Reworking a nanobody interface on an Ada-type metal-binding domain

The target is an Ada DNA repair metal-binding domain-containing protein from Alphaproteobacteria, and the sequence used may be only one domain of it. Ada proteins are best known for their part in repairing alkylated DNA. The site poses a mixed chemical problem. Its middle is small and greasy: V58, A59 and A60 on a helix, then G61 and F62 in a loop. Around that lie three positive side chains, R49, R63 and K66. Along another side runs a polar stretch, T28, S29 and T30, leading into G31 and I32, where much of what is on offer is backbone. A binder has to cover the greasy part, live with the positive charge and satisfy the polar groups, all at once.

All the structures and binding outcomes described here were computed; none was measured.

Target sequence: MHLDDDRLYAGLLERDAVLAGAALVCVTSTGIFCRLTCPARKPKRENCRFEPSVEACVAAGFRACKRCHPEGWQAGAQIFSPLAGSGSASASNP

The binder is a nanobody of 114 residues, numbered sequentially along the chain rather than by an antibody scheme.

Starting nanobody: DVQLQESGGGLVQAGGSLRLSCAASGSTSSINFRGWWRQAPGKEREFVARINKDGDIDLADSVKGRFTISIDSAENTLALQMNRLKPEDTAVYYCFAYTSGPYWGQGTQVTVSS

Co-folded model of the target and the binder:
């Protein structure tokens, strides 16, 4: 299951705790990455990139927000439907 | 495409100063922010400084009061003035720029001897 960026942005605007495990938001105007539940001001949609991990955000040159402390964030949203839409997809490891 | 070329690294005694430069070329008008990261042996890459398109500056707490970031927009050159250097500042310093994705320089070694 893949959430699109518009759904993630709606979750950011609402500080949706259910979506908090789905992604981090990288704010391209400031170079900071945040949890979706961050209390800071909400960036414009055009300044948001959503990334699946802290490592992806750091590799792209974003630094951790000092308000929401996303350094320890771990993905959790994929548990909702790990393989629900892909019964025909191979579950074997590579 | 953005190309980044760093200069100014070297060896300096503790208490000394260095100025790093990073020349940017290519599609430089699309850069949203640029800055400096560093990586010491055996440690993760660490944020140092950033300046965004609007001129807003962010500095790591460990360098505030000692390092200054600036940009010469006419020459597309990013600078990092490093004063009161400490052995703990020893690292490879990477210039970076963000457009629709990241661009990194090759890194320049800064070594601060005690």
């Amino acid at each position: 299951m893949h959430l699109d960026d518009d759904r993630l942005y709606a979750g950011l605007l609402e500080r949706d705790a259910v979506l908090a495990g789905a992604a981090l938001v990288c704010v391209t105007s400031t170079g900071i990455f945040c949890r979706l539940t961050c209390p800071a001001r909400k960036p414009k949609r055009e300044n948001c990139r959503f990334e699946p991990s802290v490592e992806a955000c750091v590799a792209a040159g974003f630094r951790a927000c000092k308000r929401c402390h996303p350094e320890g964030w771990q993905a959790g949203a994929q548990i909702f439907s790990p393989l629900a839409g892909s019964g025909s997809a191979s579950a074997s490891n590579p | 495409d953005v190309q980044l070329q760093e200069s100014g690294g070297g060896l300096v005694q503790a208490g000394g100063s260095l100025r790093l430069s990073c020349a940017a070329s290519g599609s430089t008008s699309s850069i949203n922010f640029r800055g400096w990261w560093r990586q010491a042996p055996g440690k993760e890459r660490e944020f140092v400084a950033r300046i965004n398109k609007d001129g807003d500056i962010d500095l790591a707490d460990s360098v505030k009061g000692r390092f200054t970031i600036s940009i010469d927009s006419a020459e597309n050159t990013l600078a990092l003035q490093m004063n009161r250097l400490k052995p703990e500042d020893t690292a490879v310093y990477y210039c970076f720029a963000y457009t629709s994705g990241p661009y990194w320089g090759q890194g320049t070694q800064v070594t601060v001897s005690s």

In the starting model, F33 in CDR1 lay against the target's T28, G31 and F62, and Y98 in CDR3 reached T28, R49 and F62. Framework residue W37 covered V58, G61, F62 and R63. D58 in CDR2 and D61 in the framework formed salt bridges with R63 and K66 respectively. This was the first working design.

The first mutant was P102Y. P102 sits in CDR3, where it rested against A60 of the target. It seems that the P102Y variant binds the target far less strongly than the working design, as modelled, so P102 stayed. No trustworthy placement emerged for Y102, so its contacts cannot be read. One plausible reason is size: a tyrosine is much bulkier than a proline, and the partner here is only an alanine.

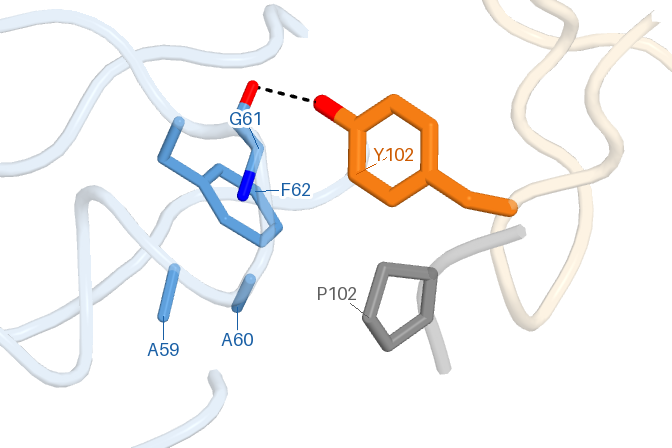
P102Y in CDR3, shown with A59, A60, G61 and F62 of the target; the old side chain is gray, the new one orange and the target's residues blue. Each close-up shows one of several predicted models, with close polar atoms joined by dashes; a bond that most other predictions lack is treated as absent in the text.

The next mutant was Y98N, also in CDR3. Y98 packed against T28, R49 and F62 and hydrogen-bonded to R49. In silico, Y98N should lower affinity for the target by a wide margin, and Y98 was kept. The modelled complex was again too uncertain to show what N98 touches. Asparagine is polar and has no ring, so the likely loss is the aromatic surface that had covered F62.

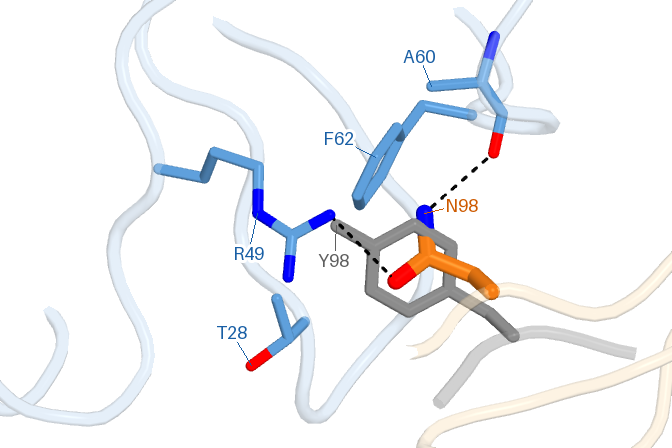
Y98N in CDR3, beside T28, R49, A60 and F62 of the target.

The mutation P102D returned to the proline that lay on A60. P102D in the binder: likely a poorer binder than the working design, which went on unchanged. The pose could not be relied on here either, so no new contacts can be described. A charged carboxylate is a poor match for the methyl group of an alanine, which may be the cause.

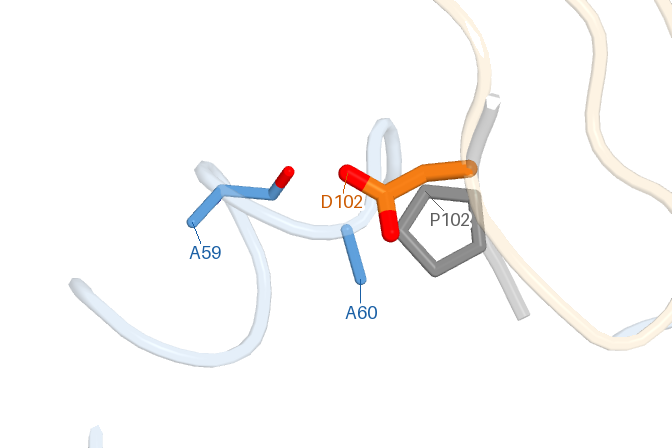
P102D in CDR3, facing A59 and A60 of the target.

The F33Y mutant changed CDR1, where F33 packed on T28, G31 and F62. For the mutation F33Y, the predicted binding call was strongly weakened relative to the working design, and F33 remained. The model gave no dependable position for Y33. The two side chains differ by one hydroxyl, so the inference is that this added polar group is badly accommodated at a greasy contact.

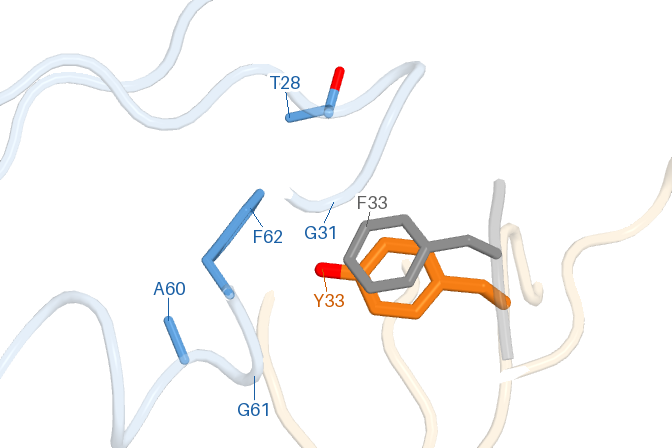
F33Y in CDR1, with T28, G31, A60, G61 and F62 of the target.

R50N changed a CDR2 residue. R50 hydrogen-bonded to the backbone of T30 and G31 and packed on both, but it also sat close to the target's R63, which carries the same charge. It seems that the R50N variant binds the target more strongly than the working design, by prediction, and N50 was carried forward. N50 made only loose contact with T30 and G31, so the gain did not come from more contacts at this position. Relief of the repulsion between two arginines is the likelier explanation.

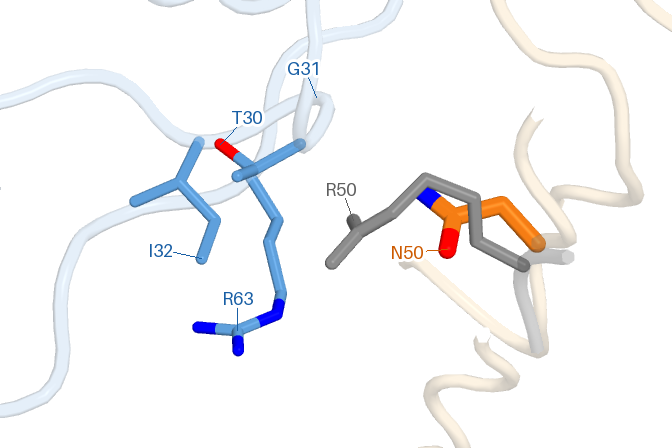
R50N in CDR2, near T30, G31, I32 and R63 of the target.

The next mutant carried two mutations, N52F in CDR2 and F96T in CDR3. N52 hydrogen-bonded to the backbone of S29, and F96 packed on G61. In silico, N52F with F96T should lower affinity for the target, and neither mutation was kept. F52 packed on S29, T30 and G31, whereas T96 held no steady contact with the target, and framework residue W104 lost its packing on G61. The lost cover over G61 may outweigh what F52 gained, but the two mutations were not tested apart.

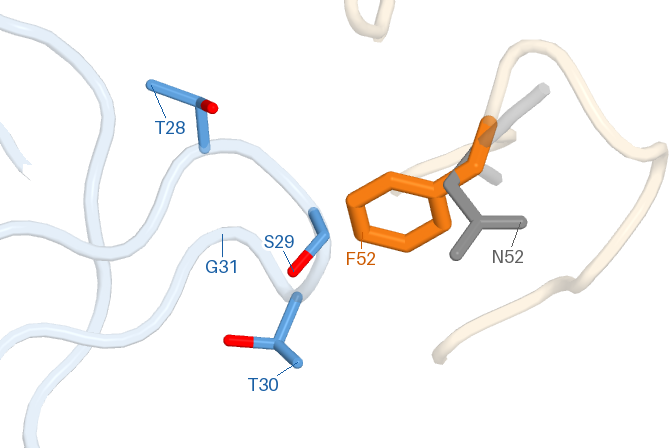
N52F in CDR2, from the mutant that also carried F96T, with T28, S29, T30 and G31 of the target.

D58N replaced a CDR2 acid with its neutral amide. D58 packed on R63 and formed a salt bridge with it. D58N in the binder: likely a poorer binder than the working design, on the computed ranking, so D58 stayed. N58 still packed on R63 and hydrogen-bonded to it. Since shape and contact were largely preserved, the missing negative charge is the natural suspect.

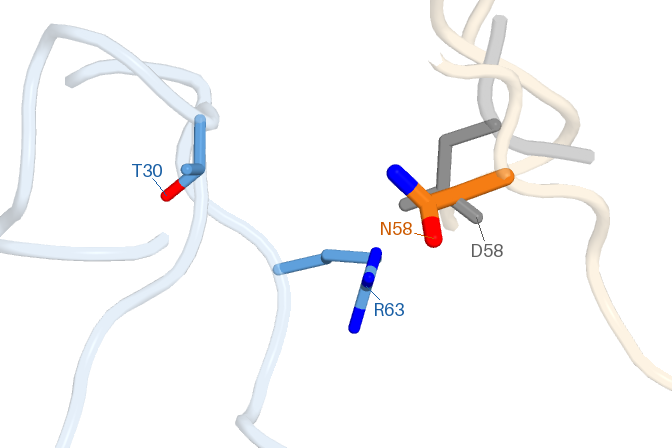
D58N in CDR2, with T30 and R63 of the target.

F33Y was then tried again, now with N50 in the background. In this working design F33 packed on T28, G31, G61 and F62. For F33Y, the predicted binding call was once more strongly weakened relative to the working design, and F33 was retained. This time the pose could be read. Y33 kept its packing on T28, G31 and F62 and hydrogen-bonded to the backbone of G61, while D58 lost its packing on R63. One new hydrogen bond evidently did not compensate, perhaps because the hydroxyl gives up some of its contact with water to sit there. The contacts alone do not account for so large a drop.

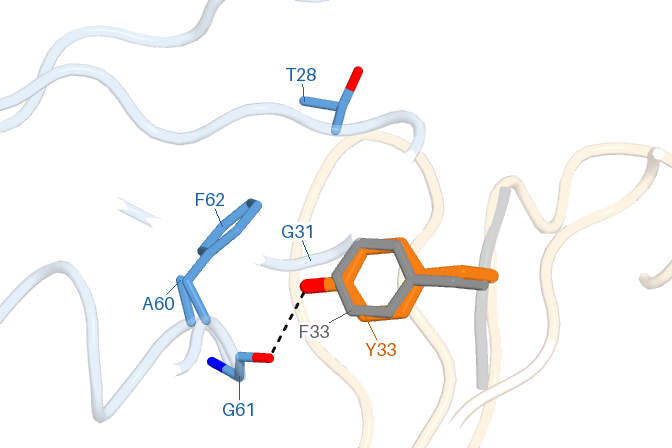
F33Y in CDR1 on the N50 background, with T28, G31, A60, G61 and F62 of the target.

The following mutant paired N32Q in CDR1 with Y98F in CDR3. N32 had touched T28 only lightly, while Y98 packed on T28 and F62 and hydrogen-bonded to R49. It seems that the N32Q and Y98F variant binds the target more strongly than the working design, again as a prediction, and both mutations were carried forward. Q32 hydrogen-bonded to T28, and F98 packed on T28, R49, A60 and F62. The longer amide and the purely hydrophobic ring each look well suited to their partners, but the gain belongs to the pair and cannot be divided between them.

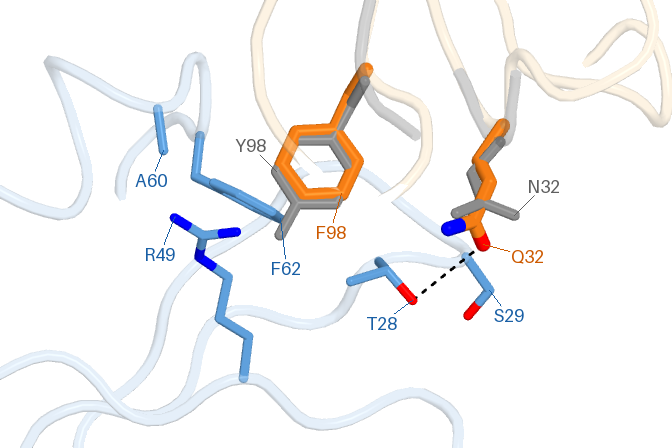
N32Q in CDR1 and Y98F in CDR3, with T28, S29, R49, A60 and F62 of the target.

F96I changed the CDR3 residue that packed on G61. In silico, F96I should raise affinity for the target, and I96 joined the working design. I96 still packed on G61. Elsewhere, Q32 now packed on T28 and N50 hydrogen-bonded to the backbone of T30. Isoleucine is smaller than phenylalanine but still hydrophobic, so it may cover the glycine while letting its neighbours settle better.

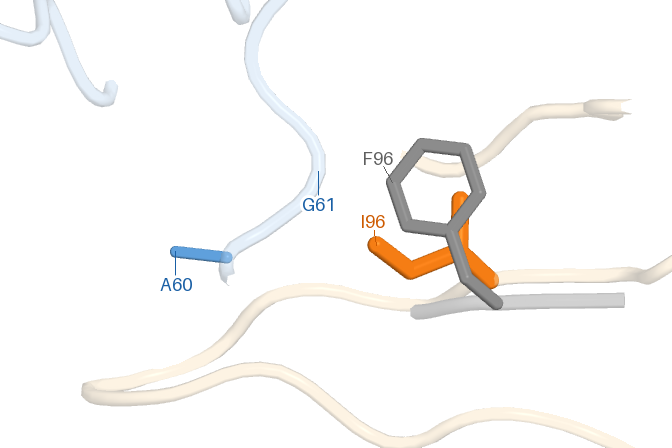
F96I in CDR3, beside A60 and G61 of the target.

Another double mutant brought together S100Q and G101W, adjacent in CDR3. The backbone of S100 hydrogen-bonded to R49, and G101 made slight contact with the same arginine. S100Q with G101W in the binder: likely a poorer binder than the working design, so S100 and G101 were both kept. Q100 preserved the backbone hydrogen bond and W101 still only grazed R49. The listed contacts hardly changed, so they do not explain the predicted loss, nor do they show which mutation caused it.

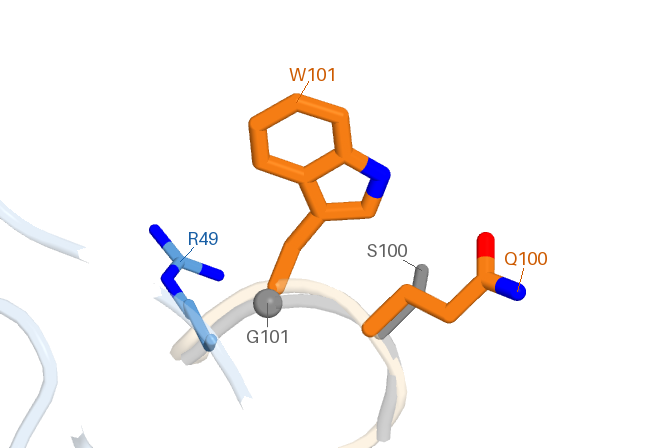
S100Q and G101W in CDR3, near R49 of the target.

S100G took away the side chain at position 100 while leaving the neighbouring glycine alone. S100 met R49 through its backbone. For S100G, the predicted binding call was essentially unchanged relative to the working design, and S100 was kept. G100 made only light contact with R49, without the hydrogen bond. That bond therefore seems to contribute little to the predicted affinity.

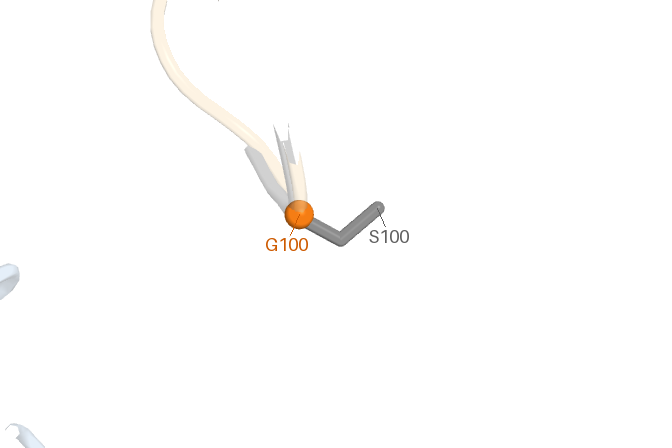
S100G in CDR3, where no target residue lies close enough to be drawn.

F33L in CDR1 and N50H in CDR2 were made together. F33 packed on T28, G31, G61 and F62, and N50 hydrogen-bonded to the backbone of T30. It seems that the F33L and N50H variant binds the target far less strongly than the working design, in the model's estimate, and both original residues stayed. The placement was too uncertain to assign contacts to L33 or H50. Leucine is greasy but lacks a flat ring, which may matter at position 33, though the part played by N50H remains unknown.

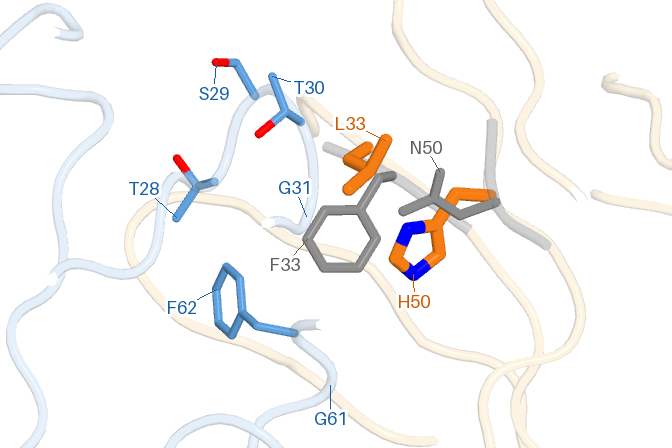
F33L in CDR1 and N50H in CDR2, with T28, S29, T30, G31, G61 and F62 of the target.

Q32N and F98I formed the next pair. Q32 hydrogen-bonded to T28 and packed on it, and F98 packed on T28, R49 and F62. In silico, Q32N with F98I should lower affinity for the target severely, and neither was adopted. No reliable contacts could be read for N32 or I98. The mutant combined a shorter amide with the loss of an aromatic ring, and the damage cannot be assigned to either.

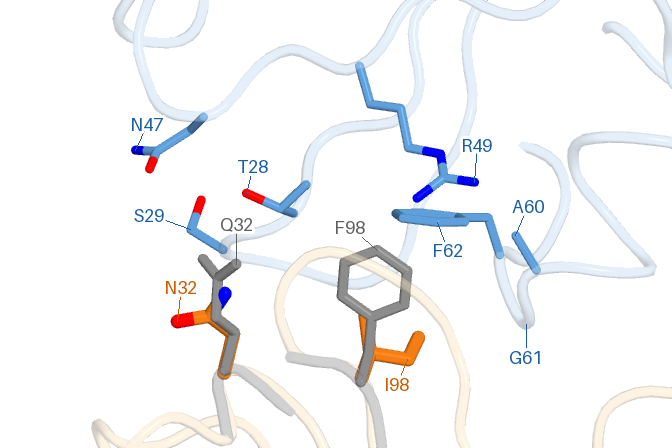
Q32N in CDR1 and F98I in CDR3, the mutant laid onto the earlier design's pose, with T28, S29, N47, R49, A60, G61 and F62 of the target.

F98E put an acid where F98 packed on T28, R49 and F62. F98E in the binder: likely a much poorer binder than the working design, and F98 was retained. The presence of R49 might make an acid look attractive, but the model did not settle on a believable position for E98. Burying a charge against F62 is probably costly, and any attraction to R49 did not make up for it in the prediction.

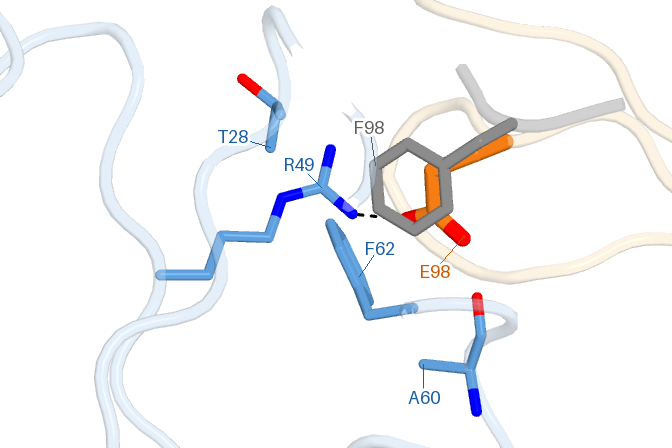
F98E in CDR3, with T28, R49, A60 and F62 of the target.

F33N tested a small polar side chain in CDR1, at the residue packed on T28, G31, G61 and F62. For F33N, the predicted binding call was greatly weakened relative to the working design, and F33 stayed. N33 hydrogen-bonded to the backbone of T28 and S29 and packed on T30, but no longer covered G61 or F62. Nearby contacts were reshuffled too: N50 and N52 lost their hydrogen bonds to the backbone of T30 and S29. The new polar contacts apparently could not replace the lost hydrophobic cover.

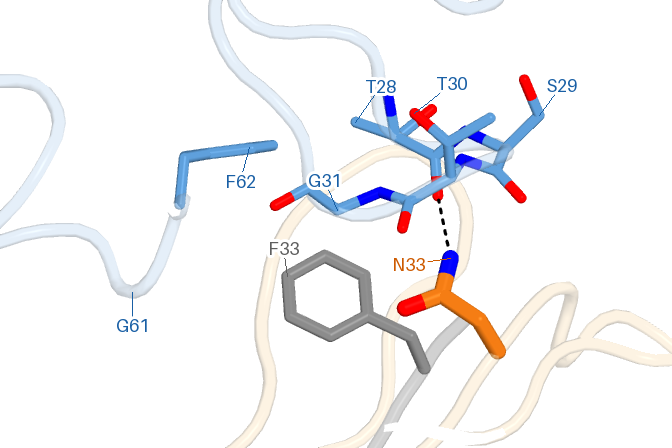
F33N in CDR1, with T28, S29, T30, G31, G61 and F62 of the target.

F98N made the same kind of exchange in CDR3, where F98 lay on T28, R49 and F62. It seems that the F98N variant binds the target far less strongly than the working design, according to the prediction, so F98 remained. N98 hydrogen-bonded to R49 and to the backbone of A60, and the backbone of T99 gained a hydrogen bond to R49. Even with these additions, the packing on F62 was gone, which is the likeliest reason for the fall.

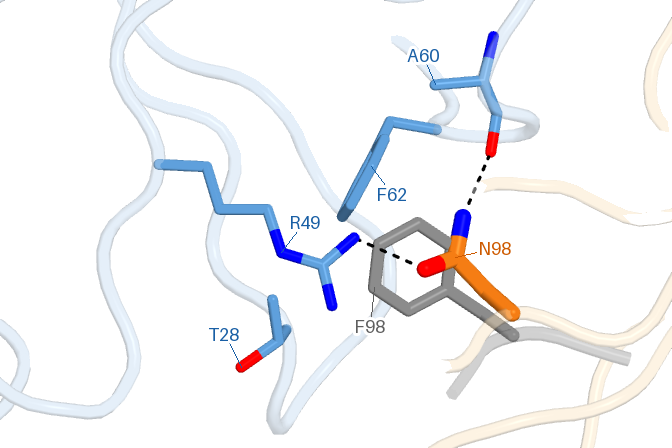
F98N in CDR3, beside T28, R49, A60 and F62 of the target.

D58L replaced the CDR2 acid with a greasy side chain. D58 packed on R63 and by now formed salt bridges with both R63 and K66. In silico, D58L should lower affinity for the target, and D58 was kept. L58 packed on I32 and R63. It found a hydrophobic partner, but leucine cannot pair with the two positive charges, and that loss probably dominates.

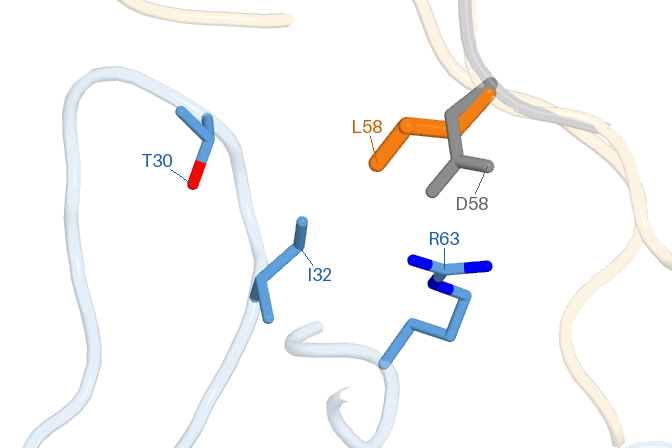
D58L in CDR2, the old binder laid onto the new pose, with T30, I32 and R63 of the target.

S100N placed an amide at the CDR3 position whose backbone hydrogen-bonded to R49. S100N in the binder: likely on par with the working design, which was left as it was. N100 kept the backbone hydrogen bond and added no other contact, in keeping with a side chain that does little at the interface.

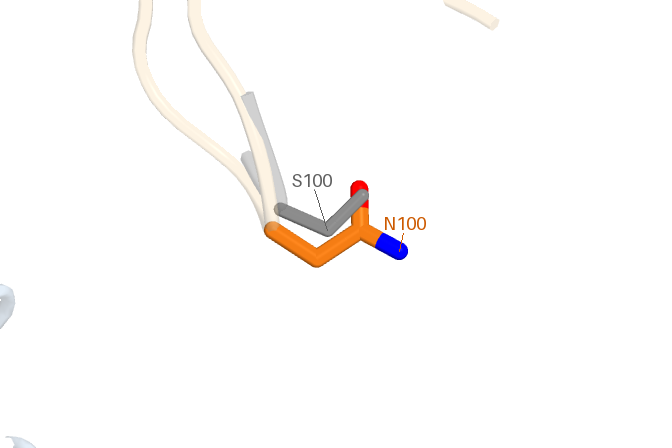
S100N in CDR3, where no target residue lies close enough to be drawn.

The best design overall is therefore the one reached with F96I. It differs from the starting nanobody by N32Q, R50N, F96I and Y98F, and it is predicted to bind far better than that start, with a confidently modelled interface.

Final nanobody: DVQLQESGGGLVQAGGSLRLSCAASGSTSSIQFRGWWRQAPGKEREFVANINKDGDIDLADSVKGRFTISIDSAENTLALQMNRLKPEDTAVYYCIAFTSGPYWGQGTQVTVSS

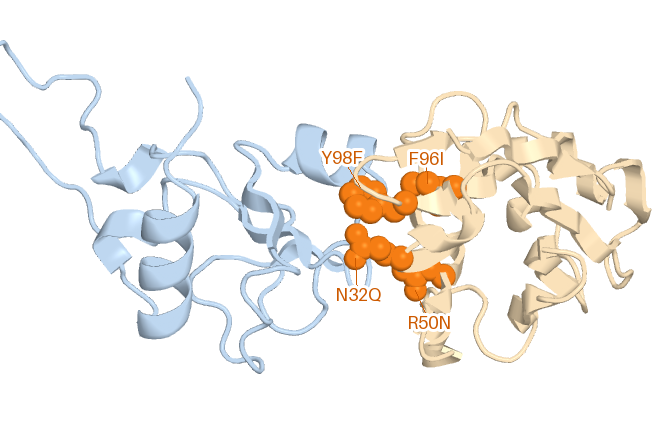
The whole final complex, with the target in pale blue, the binder in pale orange and the side chains that differ from the start as orange spheres.

The predictions favor a binder that covers this target's greasy centre with well-fitted hydrophobic groups and meets its positive rim with acids. Position 33 should stay phenylalanine: tyrosine and asparagine both fell far behind, and leucine did so alongside N50H. Position 98 also favors an aromatic ring over F62. Asparagine and glutamate were much worse there, while the step from tyrosine to phenylalanine came with N32Q and so is less certain. At 96, isoleucine is the best choice seen for G61; threonine did poorly, but only together with N52F. Proline suits position 102, against A60, better than a bulky tyrosine or a charged aspartate.

D58 earns its place beside R63 and K66 through its negative charge, since neither the neutral amide nor leucine matched it. D61 makes a similar salt bridge with K66 and is sensibly left alone, though it was never varied. At position 50, asparagine is preferred to arginine, which sat too near R63. Q32 hydrogen-bonds to T28 and N52 to the backbone of S29; both look useful, though neither was tested alone. Position 100 tolerates serine, glycine or asparagine, so it offers freedom but little predicted gain.

What to avoid is new positive charge near R63, and polar or charged side chains in place of the rings over F62, even when they bring hydrogen bonds of their own.